# Nanobody designs against a Hydrogenophaga HeH/LEM domain protein

The target was a HeH/LEM domain-containing protein from an unclassified Hydrogenophaga. Its binding site lay mostly on helices, with strands and a loop also contributing, and it mixed nonpolar side chains with several glutamates.

Target sequence: MNRLIPLVAVLITRDAMTILPRDLPEHELPIAQAVFGEDNVEVKGPVDGETVKLDVTQEADRLAGKYGADALEKAYGTNFKGAITKACGSLGELAPDDGDETPSKPLAEMTKAELVAHAEAEGIAIDPDASKAKILEAIRAAA

Starting nanobody (VHH): EVQLVESGGGLVQAGGSLRLSCVASGIDIKDARLAWYRQPPGNERDWVATIFFPFTLYADSVKGRFTVSRDNAKNTLYLQMNSLEPEDTATYYCWDRLNKIWGQGTLVTVSS

This is the structural model for those sequences.
């Protein structure tokens, strides 16, 4: 499932002579701060109107490859995969699927399978083996 | 219909503190992608802070002096401003990034 994540412009000081301008997805910023130090990551602000399309199911692996799992744990805690998925759900709109128009549907009218898909799209941790009622309760509580 | 209403602005002396509020309606603040912006007199709006679970991102100019918090039960976002400087004088706005909705703004004036 893909999300459109807003970008933030930063200046990363690597050493006294090296300053790197970067546009990072917003959820990546705490990890960069953990790696380089907060004093070495100057936050310039949002990149107006700019987003990046990211596969949320693969995002923790991408970041672990870029920064190392220790950095992710430092920034997001021991369950950093779940926390990163939740952050992406909070930050990003769902990307359109192959041009399909998704009709609006109240949560109470969704099937269990649809509620599980909704929770995954929103980055909400749920037990897919739980009852529909429990899944719905978990979605509403995280909301 | 989404609405954001800021309050808490006023006149304060340098070194003082204020707490701004942004009351949201039509959205649940848990789901909202809210931010604080400010517009100094005669200048463009500048980003101040963005809240997203579990982090708050701050502009360097306010880091360490300003703190964002929220009260989900009151559907309210707060901006605690400490150690205020005359450069902090601006109209402060709450911004809903998803719905592209601004609040009306609240004026903060910091005198020297």
């Amino acid at each position: 499932m893909n999300r459109l994540i807003p970008l933030v412009a930063v200046l990363i000081t690597r050493d006294a002579m090296t300053i790197l301008p970067r546009d990072l997805p917003e959820h990546e910023l705490p990890i960069a701060q953990a790696v380089f130090g907060e004093d070495n990551v100057e936050v310039k602000g949002p990149v107006d109107g700019e987003t990046v399309k990211l596969d949320v199911t693969q995002e923790a692996d991408r970041l672990a490859g870029k920064y190392g799992a220790d950095a992710l744990e430092k920034a997001y805690g021991t369950n950093f995969k779940g926390a990163i998925t939740k952050a992406c759900g909070s930050l990003g709109e769902l990307a359109p699927d192959d041009g399909d128009e998704t009709p609006s549907k109240p949560l109470a009218e969704m099937t269990k399978a649809e509620l599980v898909a909704h929770a995954e799209a929103e980055g909400i941790a749920i037990d897919p083996d739980a009852s529909k009622a429990k899944i719905l309760e978990a979605i509403r509580a995280a909301a | 219909e989404v609405q954001l209403v800021e309050s808490g602005g006023g006149l304060v002396q340098a070194g003082g503190s204020l707490r701004l509020s942004c009351v949201a309606s039509g959205i649940d603040i848990k789901d909202a992608r809210l931010a604080w912006y400010r517009q100094p007199p005669g200048n463009e709006r500048d980003w101040v802070a963005t809240i997203f679970f579990p982090f708050t991102l701050y502009a360097d100019s306010v880091k360490g002096r300003f703190t964002v918090s929220r009260d989900n039960a009151k559907n309210t976002l707060y901006l605690q401003m400490n150690s205020l400087e005359p450069e902090d004088t601006a109209t402060y706005y709450c911004w809903d990034r998803l719905n592209k909705i601004w609040g009306q703004g609240t004026l903060v004036t910091v005198s020297s």

Residues are numbered sequentially along each chain, not by an antibody scheme. All structures and changes in binding were computed, and none was measured.

At the start, the binder's CDR2 covered the helical part of the site. Its Phe52 rested on target His27, Ala87 and Leu91, Phe53 on Lys86, Phe55 on Pro30 and Tyr76, and Leu57 on Glu26 and Leu29. In CDR1, Arg33 met target Ser90 and Leu91, and in CDR3, Arg97 formed a salt bridge with target Glu26. Each design was made from the best design so far and compared with it.

## F52L and F55V

For the variant with F52L and F55V, the predicted strength of binding shrank. The two CDR2 rings had covered target His27, Ala87 and Leu91, and Pro30 and Tyr76, respectively. With smaller aliphatic side chains, the binder could not be placed reliably. Lost aromatic surface was a plausible cause, though neither swap was tested alone. The starting design was kept.

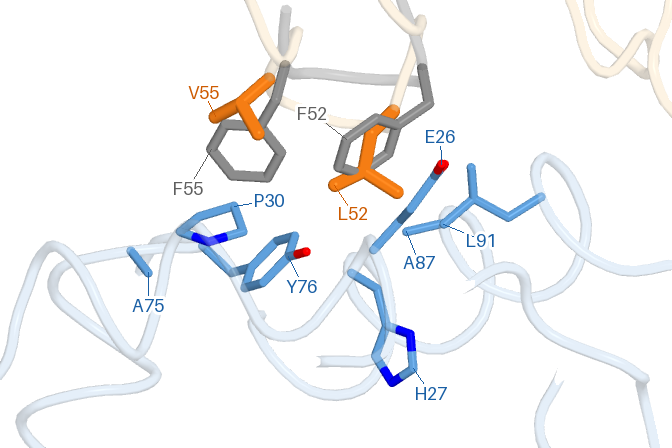
F52L and F55V, with old side chains in gray, new ones in orange and target residues, including His27, Pro30, Tyr76 and Leu91, in blue. Dashes in these pictures mark polar contacts in a single prediction; the discussion ignores those that don't recur across predictions.

## K30F and L98I

According to the model, K30F with L98I likely diminished binding. Lys30 in CDR1 had no consistent partner, while Leu98 in CDR3 had leaned on target Glu93. The variant's position on the target was uncertain, so contacts could not show which swap mattered. Both were dropped.

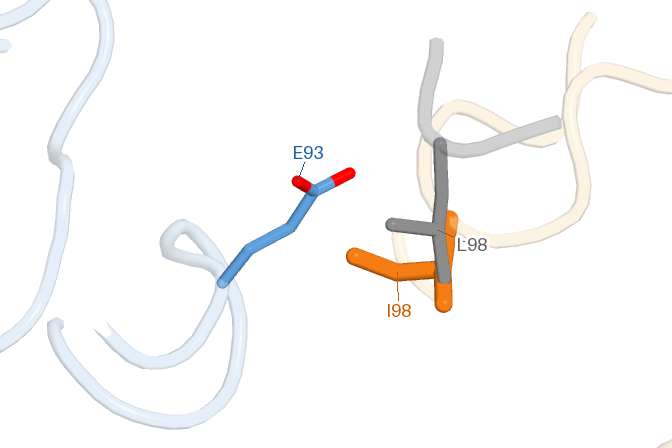
L98I beside target Glu93.

## F55H

The F55H variant was scored, and the predicted verdict was beneficial. Like phenylalanine, histidine at this CDR2 position lay against target Pro30 and Tyr76, but it also touched Ala75 and hydrogen-bonded to its backbone. Nearby, binder Pro54 gained contact with target Tyr76, and binder Leu57 with target Pro30. Histidine probably suited the spot because it combined a flat ring for packing with a nitrogen able to bond to the backbone. F55H was carried forward.

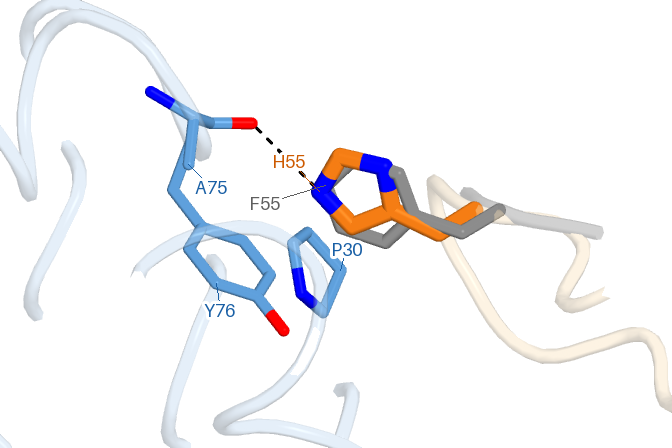
F55H with target Pro30, Ala75 and Tyr76.

## R33N

For the R33N variant, the modelled strength of binding persisted at about the same level. In the best design so far, Arg33 in CDR1 touched only target Leu91. Asparagine contacted both Ser90 and Leu91 and hydrogen-bonded to their backbones, while binder Leu98 picked up target Gly92. The new bonds may only have repaid the cost of taking a polar amide out of water. The swap was not kept.

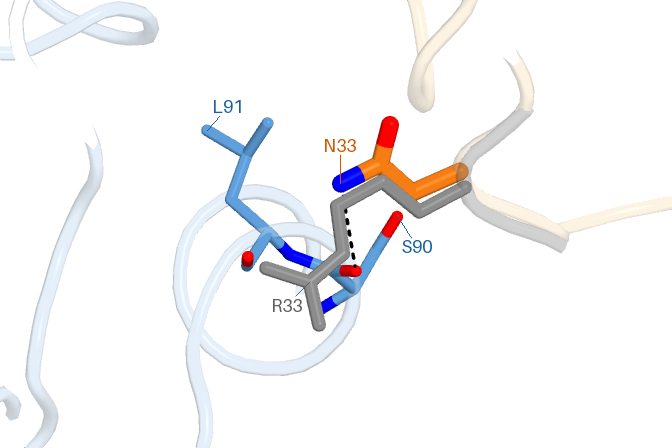
R33N with target Ser90 and Leu91, the old binder overlaid on the new pose.

## R33A and K100R

From what the model said, R33A with K100R likely enhanced binding greatly. Ala33 sat against target Ser90 as well as Leu91, and binder Leu98 gained contact with target Ser90 and Gly92. In CDR3, Arg100 kept the salt bridge that lysine had made with target Glu93. Removing a long, charged side chain at position 33 may have let the surfaces settle together, and arginine may have paired better with the glutamate, but their shares could not be separated. Both swaps joined F55H in the best design so far.

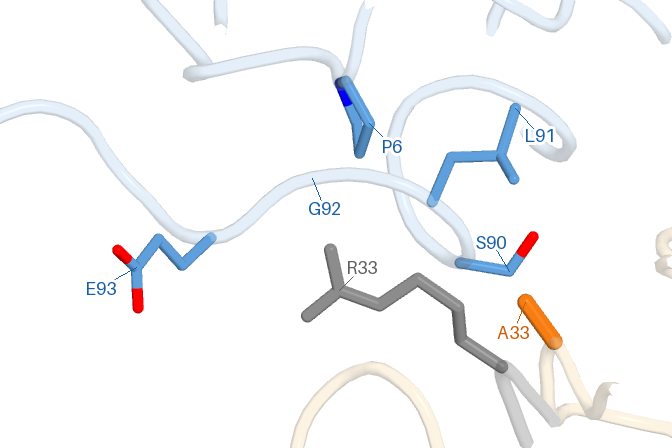
R33A with target Pro6 and the stretch from Ser90 to Glu93.

## A33Q and L98N

The computed verdict on A33Q with L98N was strongly detrimental. Gln33 hydrogen-bonded to target Glu26 and still touched Leu91, but gave up alanine's contact with Ser90. Where Leu98 had rested on target Ser90, Gly92 and Glu93, Asn98 only grazed Ser90 and Glu93. Together, the two amides seemed to trade close nonpolar packing for a bond that did not make up the loss. Neither was kept.

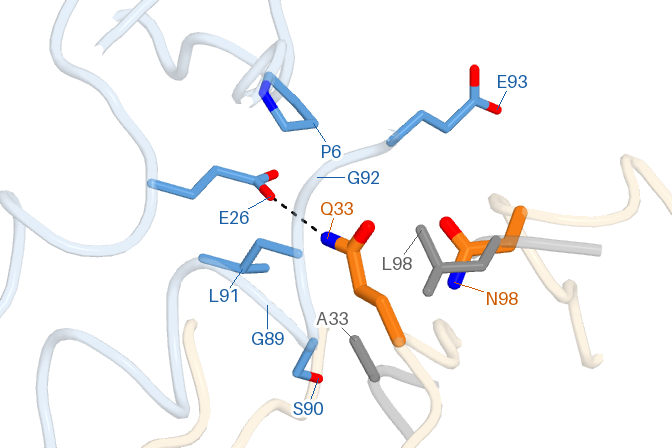
A33Q and L98N with target residues including Glu26, Ser90, Leu91 and Glu93.

## P54Q

With P54Q, the expected strength of binding fell. Pro54 in CDR2 had lain against target Tyr76, whereas glutamine found no lasting contact. Binder His55 also lost its packing against target Ala75, and binder Leu57 against target Pro30. New contacts from binder Phe52 to target Glu26 and Pro30, and from binder Phe53 to target Tyr76, did not compensate. Proline restricts the backbone, so it may have held the loop in a shape that served its neighbours. Pro54 stayed.

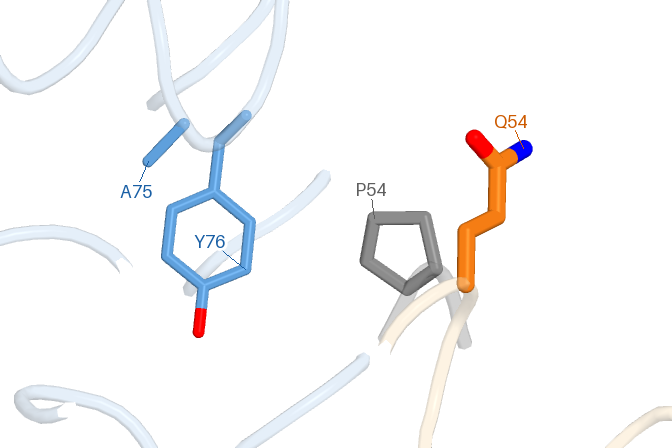
P54Q beside target Ala75 and Tyr76.

## L98W

The model indicated that L98W likely weakened binding. Tryptophan in CDR3 hydrogen-bonded to the backbone of target Ser90, but packed only against Gly92, where leucine had spanned Ser90, Gly92 and Glu93. The large, rigid indole probably followed this stretch less closely than leucine did. Leu98 was retained.

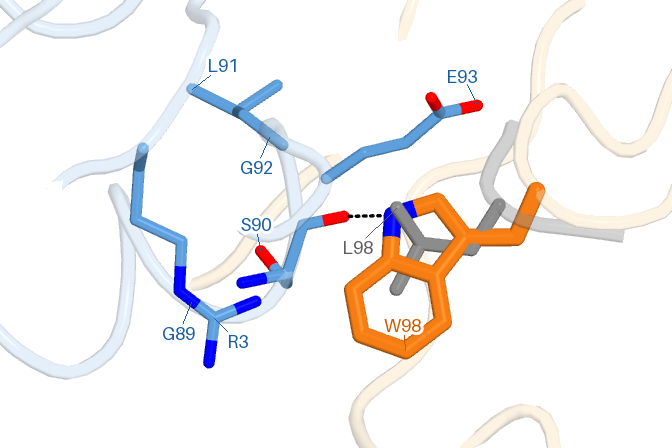
L98W with target Arg3 and the stretch from Gly89 to Glu93.

## A33V

Once scored, the A33V variant was predicted to be beneficial. Valine touched the same target residues as alanine, Ser90 and Leu91, and its extra methyl groups may have filled that space more fully without adding polarity.

Hydrogen bonds also appeared elsewhere. The backbone of framework Asp60 bonded to that of target Val43, framework Lys63 to the backbone of target Glu38, and binder Arg97 to the backbone of target Leu91. Meanwhile, Arg97 left target Pro6, and binder Leu98 left target Ser90 and Gly92. Some of the gain may therefore have come from a shift in how the whole binder sat. Val33 was carried forward with His55 and Arg100.

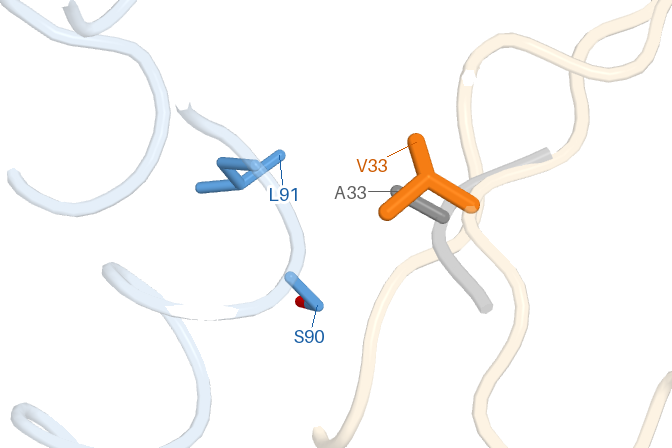
A33V with target Ser90 and Leu91.

## V33T and T50M

For the variant with V33T and T50M, the predicted strength of binding shrank sharply. Threonine kept valine's contacts and added hydrogen bonding to target Ser90. In CDR2, Thr50 had only brushed target Glu26, while Met50 lay against Glu26 and Leu91. Binder Leu57 lost target Glu26, although binder Arg97 regained target Pro6 and binder Leu98 regained target Ser90 and Gly92.

The added contacts did not explain the result. Burying a hydroxyl or crowding the charged Glu26 with methionine could each have been costly. Both swaps were discarded.

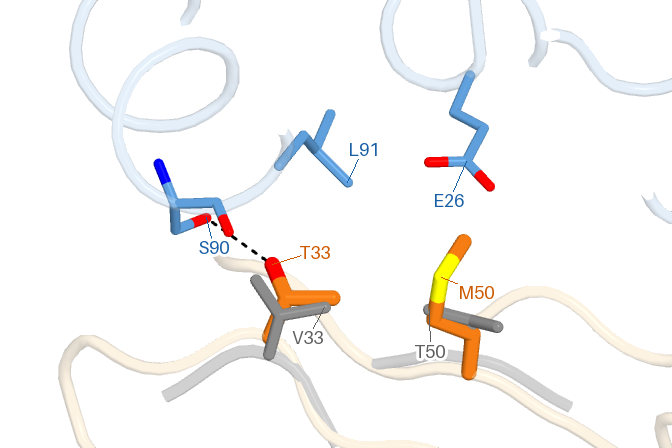
V33T and T50M with target Glu26, Ser90 and Leu91.

## L57M

By the model's account, L57M likely diminished binding. Leu57 in CDR2 had touched target Glu26, Leu29 and Pro30, and methionine kept Glu26 and Leu29 but missed Pro30. Both side chains are nonpolar, so leucine's branched shape probably fitted this helical surface better than a flexible, unbranched chain. Leu57 stayed.

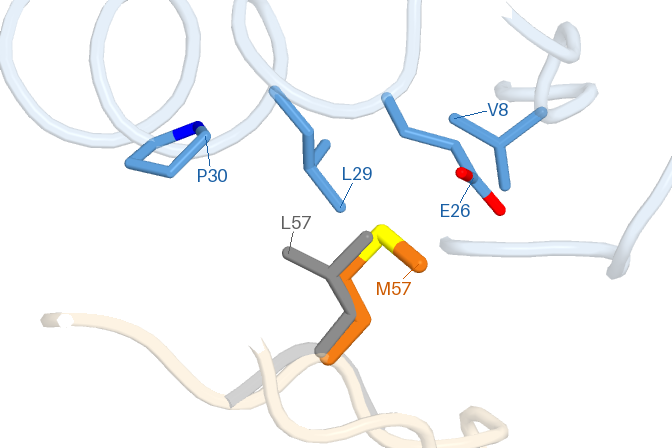
L57M with target Val8, Glu26, Leu29 and Pro30.

## P54A

The P54A variant was scored, and the modelled verdict was strongly detrimental. Proline had rested on target Tyr76, but with alanine no dependable binding arrangement emerged. As with glutamine, this suggested that the loop relied on proline's ring for its shape, its packing or both. The swap was dropped.

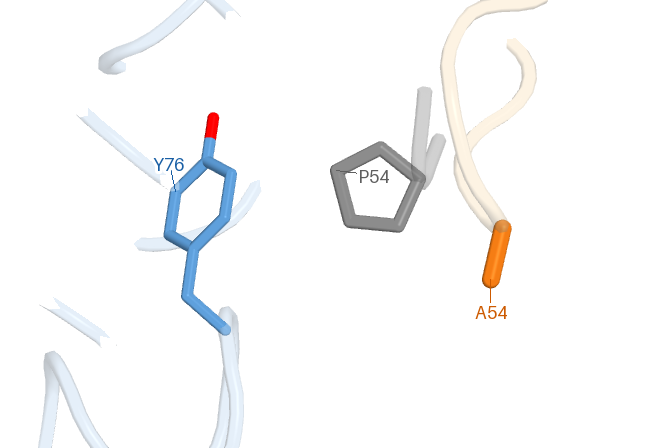
P54A beside target Tyr76.

## P54A and Y58D

With P54A and Y58D together, the computed strength of binding dropped steeply. In CDR2, Pro54 had contacted target Tyr76, and Tyr58 had only skimmed target Val43. The binder again could not be positioned with confidence. P54A alone had already caused a large predicted loss, and aspartate did not rescue it, leaving its own effect unclear. Neither swap was kept.

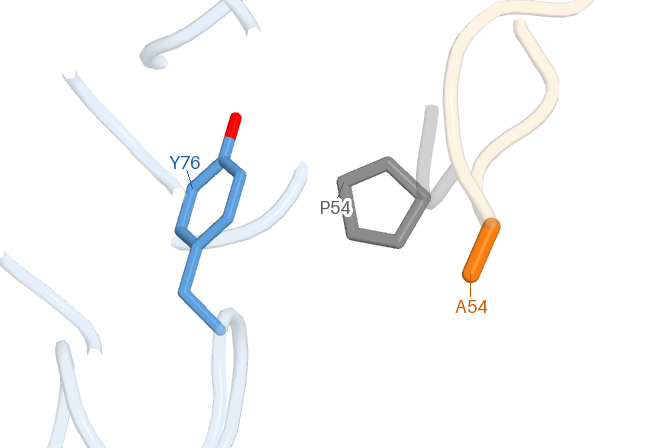
P54A, from the double swap, with target Tyr76.

## H55M

The model suggested that H55M likely reduced binding by a large margin. Methionine still lay against target Pro30 and Tyr76, but lost histidine's contact and backbone hydrogen bond with Ala75. Nonpolar contact alone apparently could not replace a ring that also made a hydrogen bond. His55 was retained.

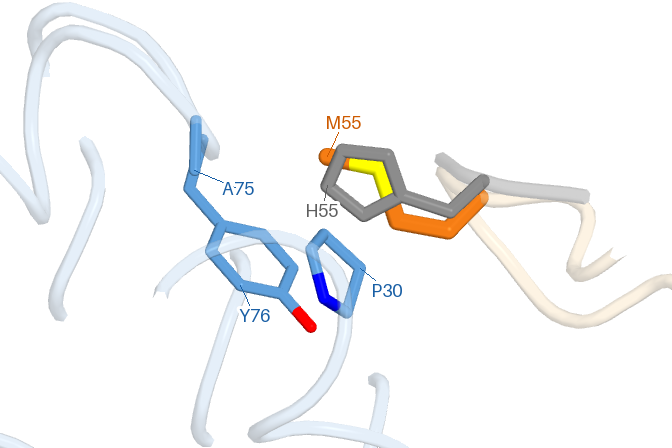
H55M with target Pro30, Ala75 and Tyr76.

## H55G

The predicted verdict on H55G was strongly detrimental. Having no side chain, glycine held none of histidine's contacts with target Pro30, Ala75 and Tyr76, and binder Leu57 lost Pro30 too. The swap probably left this patch uncovered and may also have loosened CDR2. It was not kept.

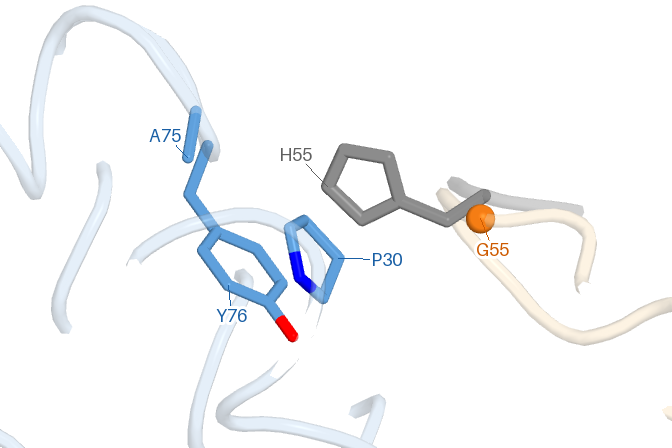
H55G with target Pro30, Ala75 and Tyr76.

## The resulting design

The best design overall carried R33V, F55H and K100R. It was predicted to bind far better than the starting nanobody, and its interface was modelled with confidence.

Final sequence: EVQLVESGGGLVQAGGSLRLSCVASGIDIKDAVLAWYRQPPGNERDWVATIFFPHTLYADSVKGRFTVSRDNAKNTLYLQMNSLEPEDTATYYCWDRLNRIWGQGTLVTVSS

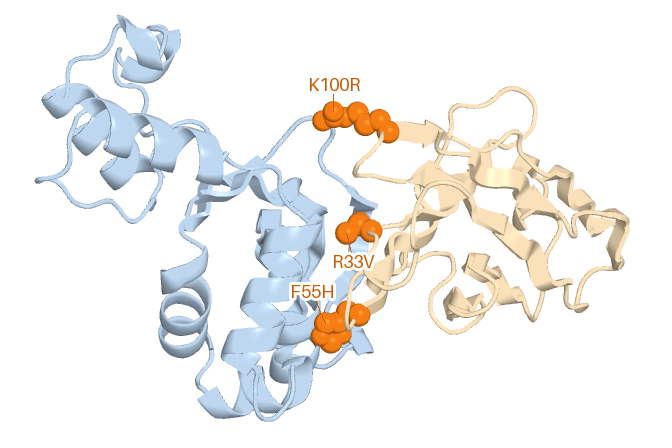
The whole final complex, with the target in pale blue, the binder in pale orange and the side chains changed by R33V, F55H and K100R as orange spheres.

## What this target wants from a binder

The predictions favored a CDR2 closely fitted to the target's helices. Binder position 55 did best with histidine, whose ring covered target Pro30 and Tyr76 while bonding to the backbone of Ala75. Beside it, they favored rigid proline at 54 and branched leucine at 57. Aromatic Phe52 and Phe53 also carried contacts, although the former was changed only in a pair and the latter never. At binder position 33, facing target Ser90 and Leu91, a compact nonpolar side chain did best, with valine ahead of alanine.

Salt bridges joined binder Asp31, Arg97 and Arg100 to target Lys86, Glu26 and Glu93, respectively, and framework Trp47, Asp60 and Lys63 engaged the target between Glu38 and Pro46. None of these positions was tested on its own.

The predictions disfavored replacing binder Pro54, removing the ring at 55 and putting methionine at 57. Every design that replaced Leu98 or put glutamine or threonine at 33 also fared worse, though of these swaps only L98W was isolated. An added hydrogen bond was not enough by itself, and the predictions favored designs that also kept a close fit.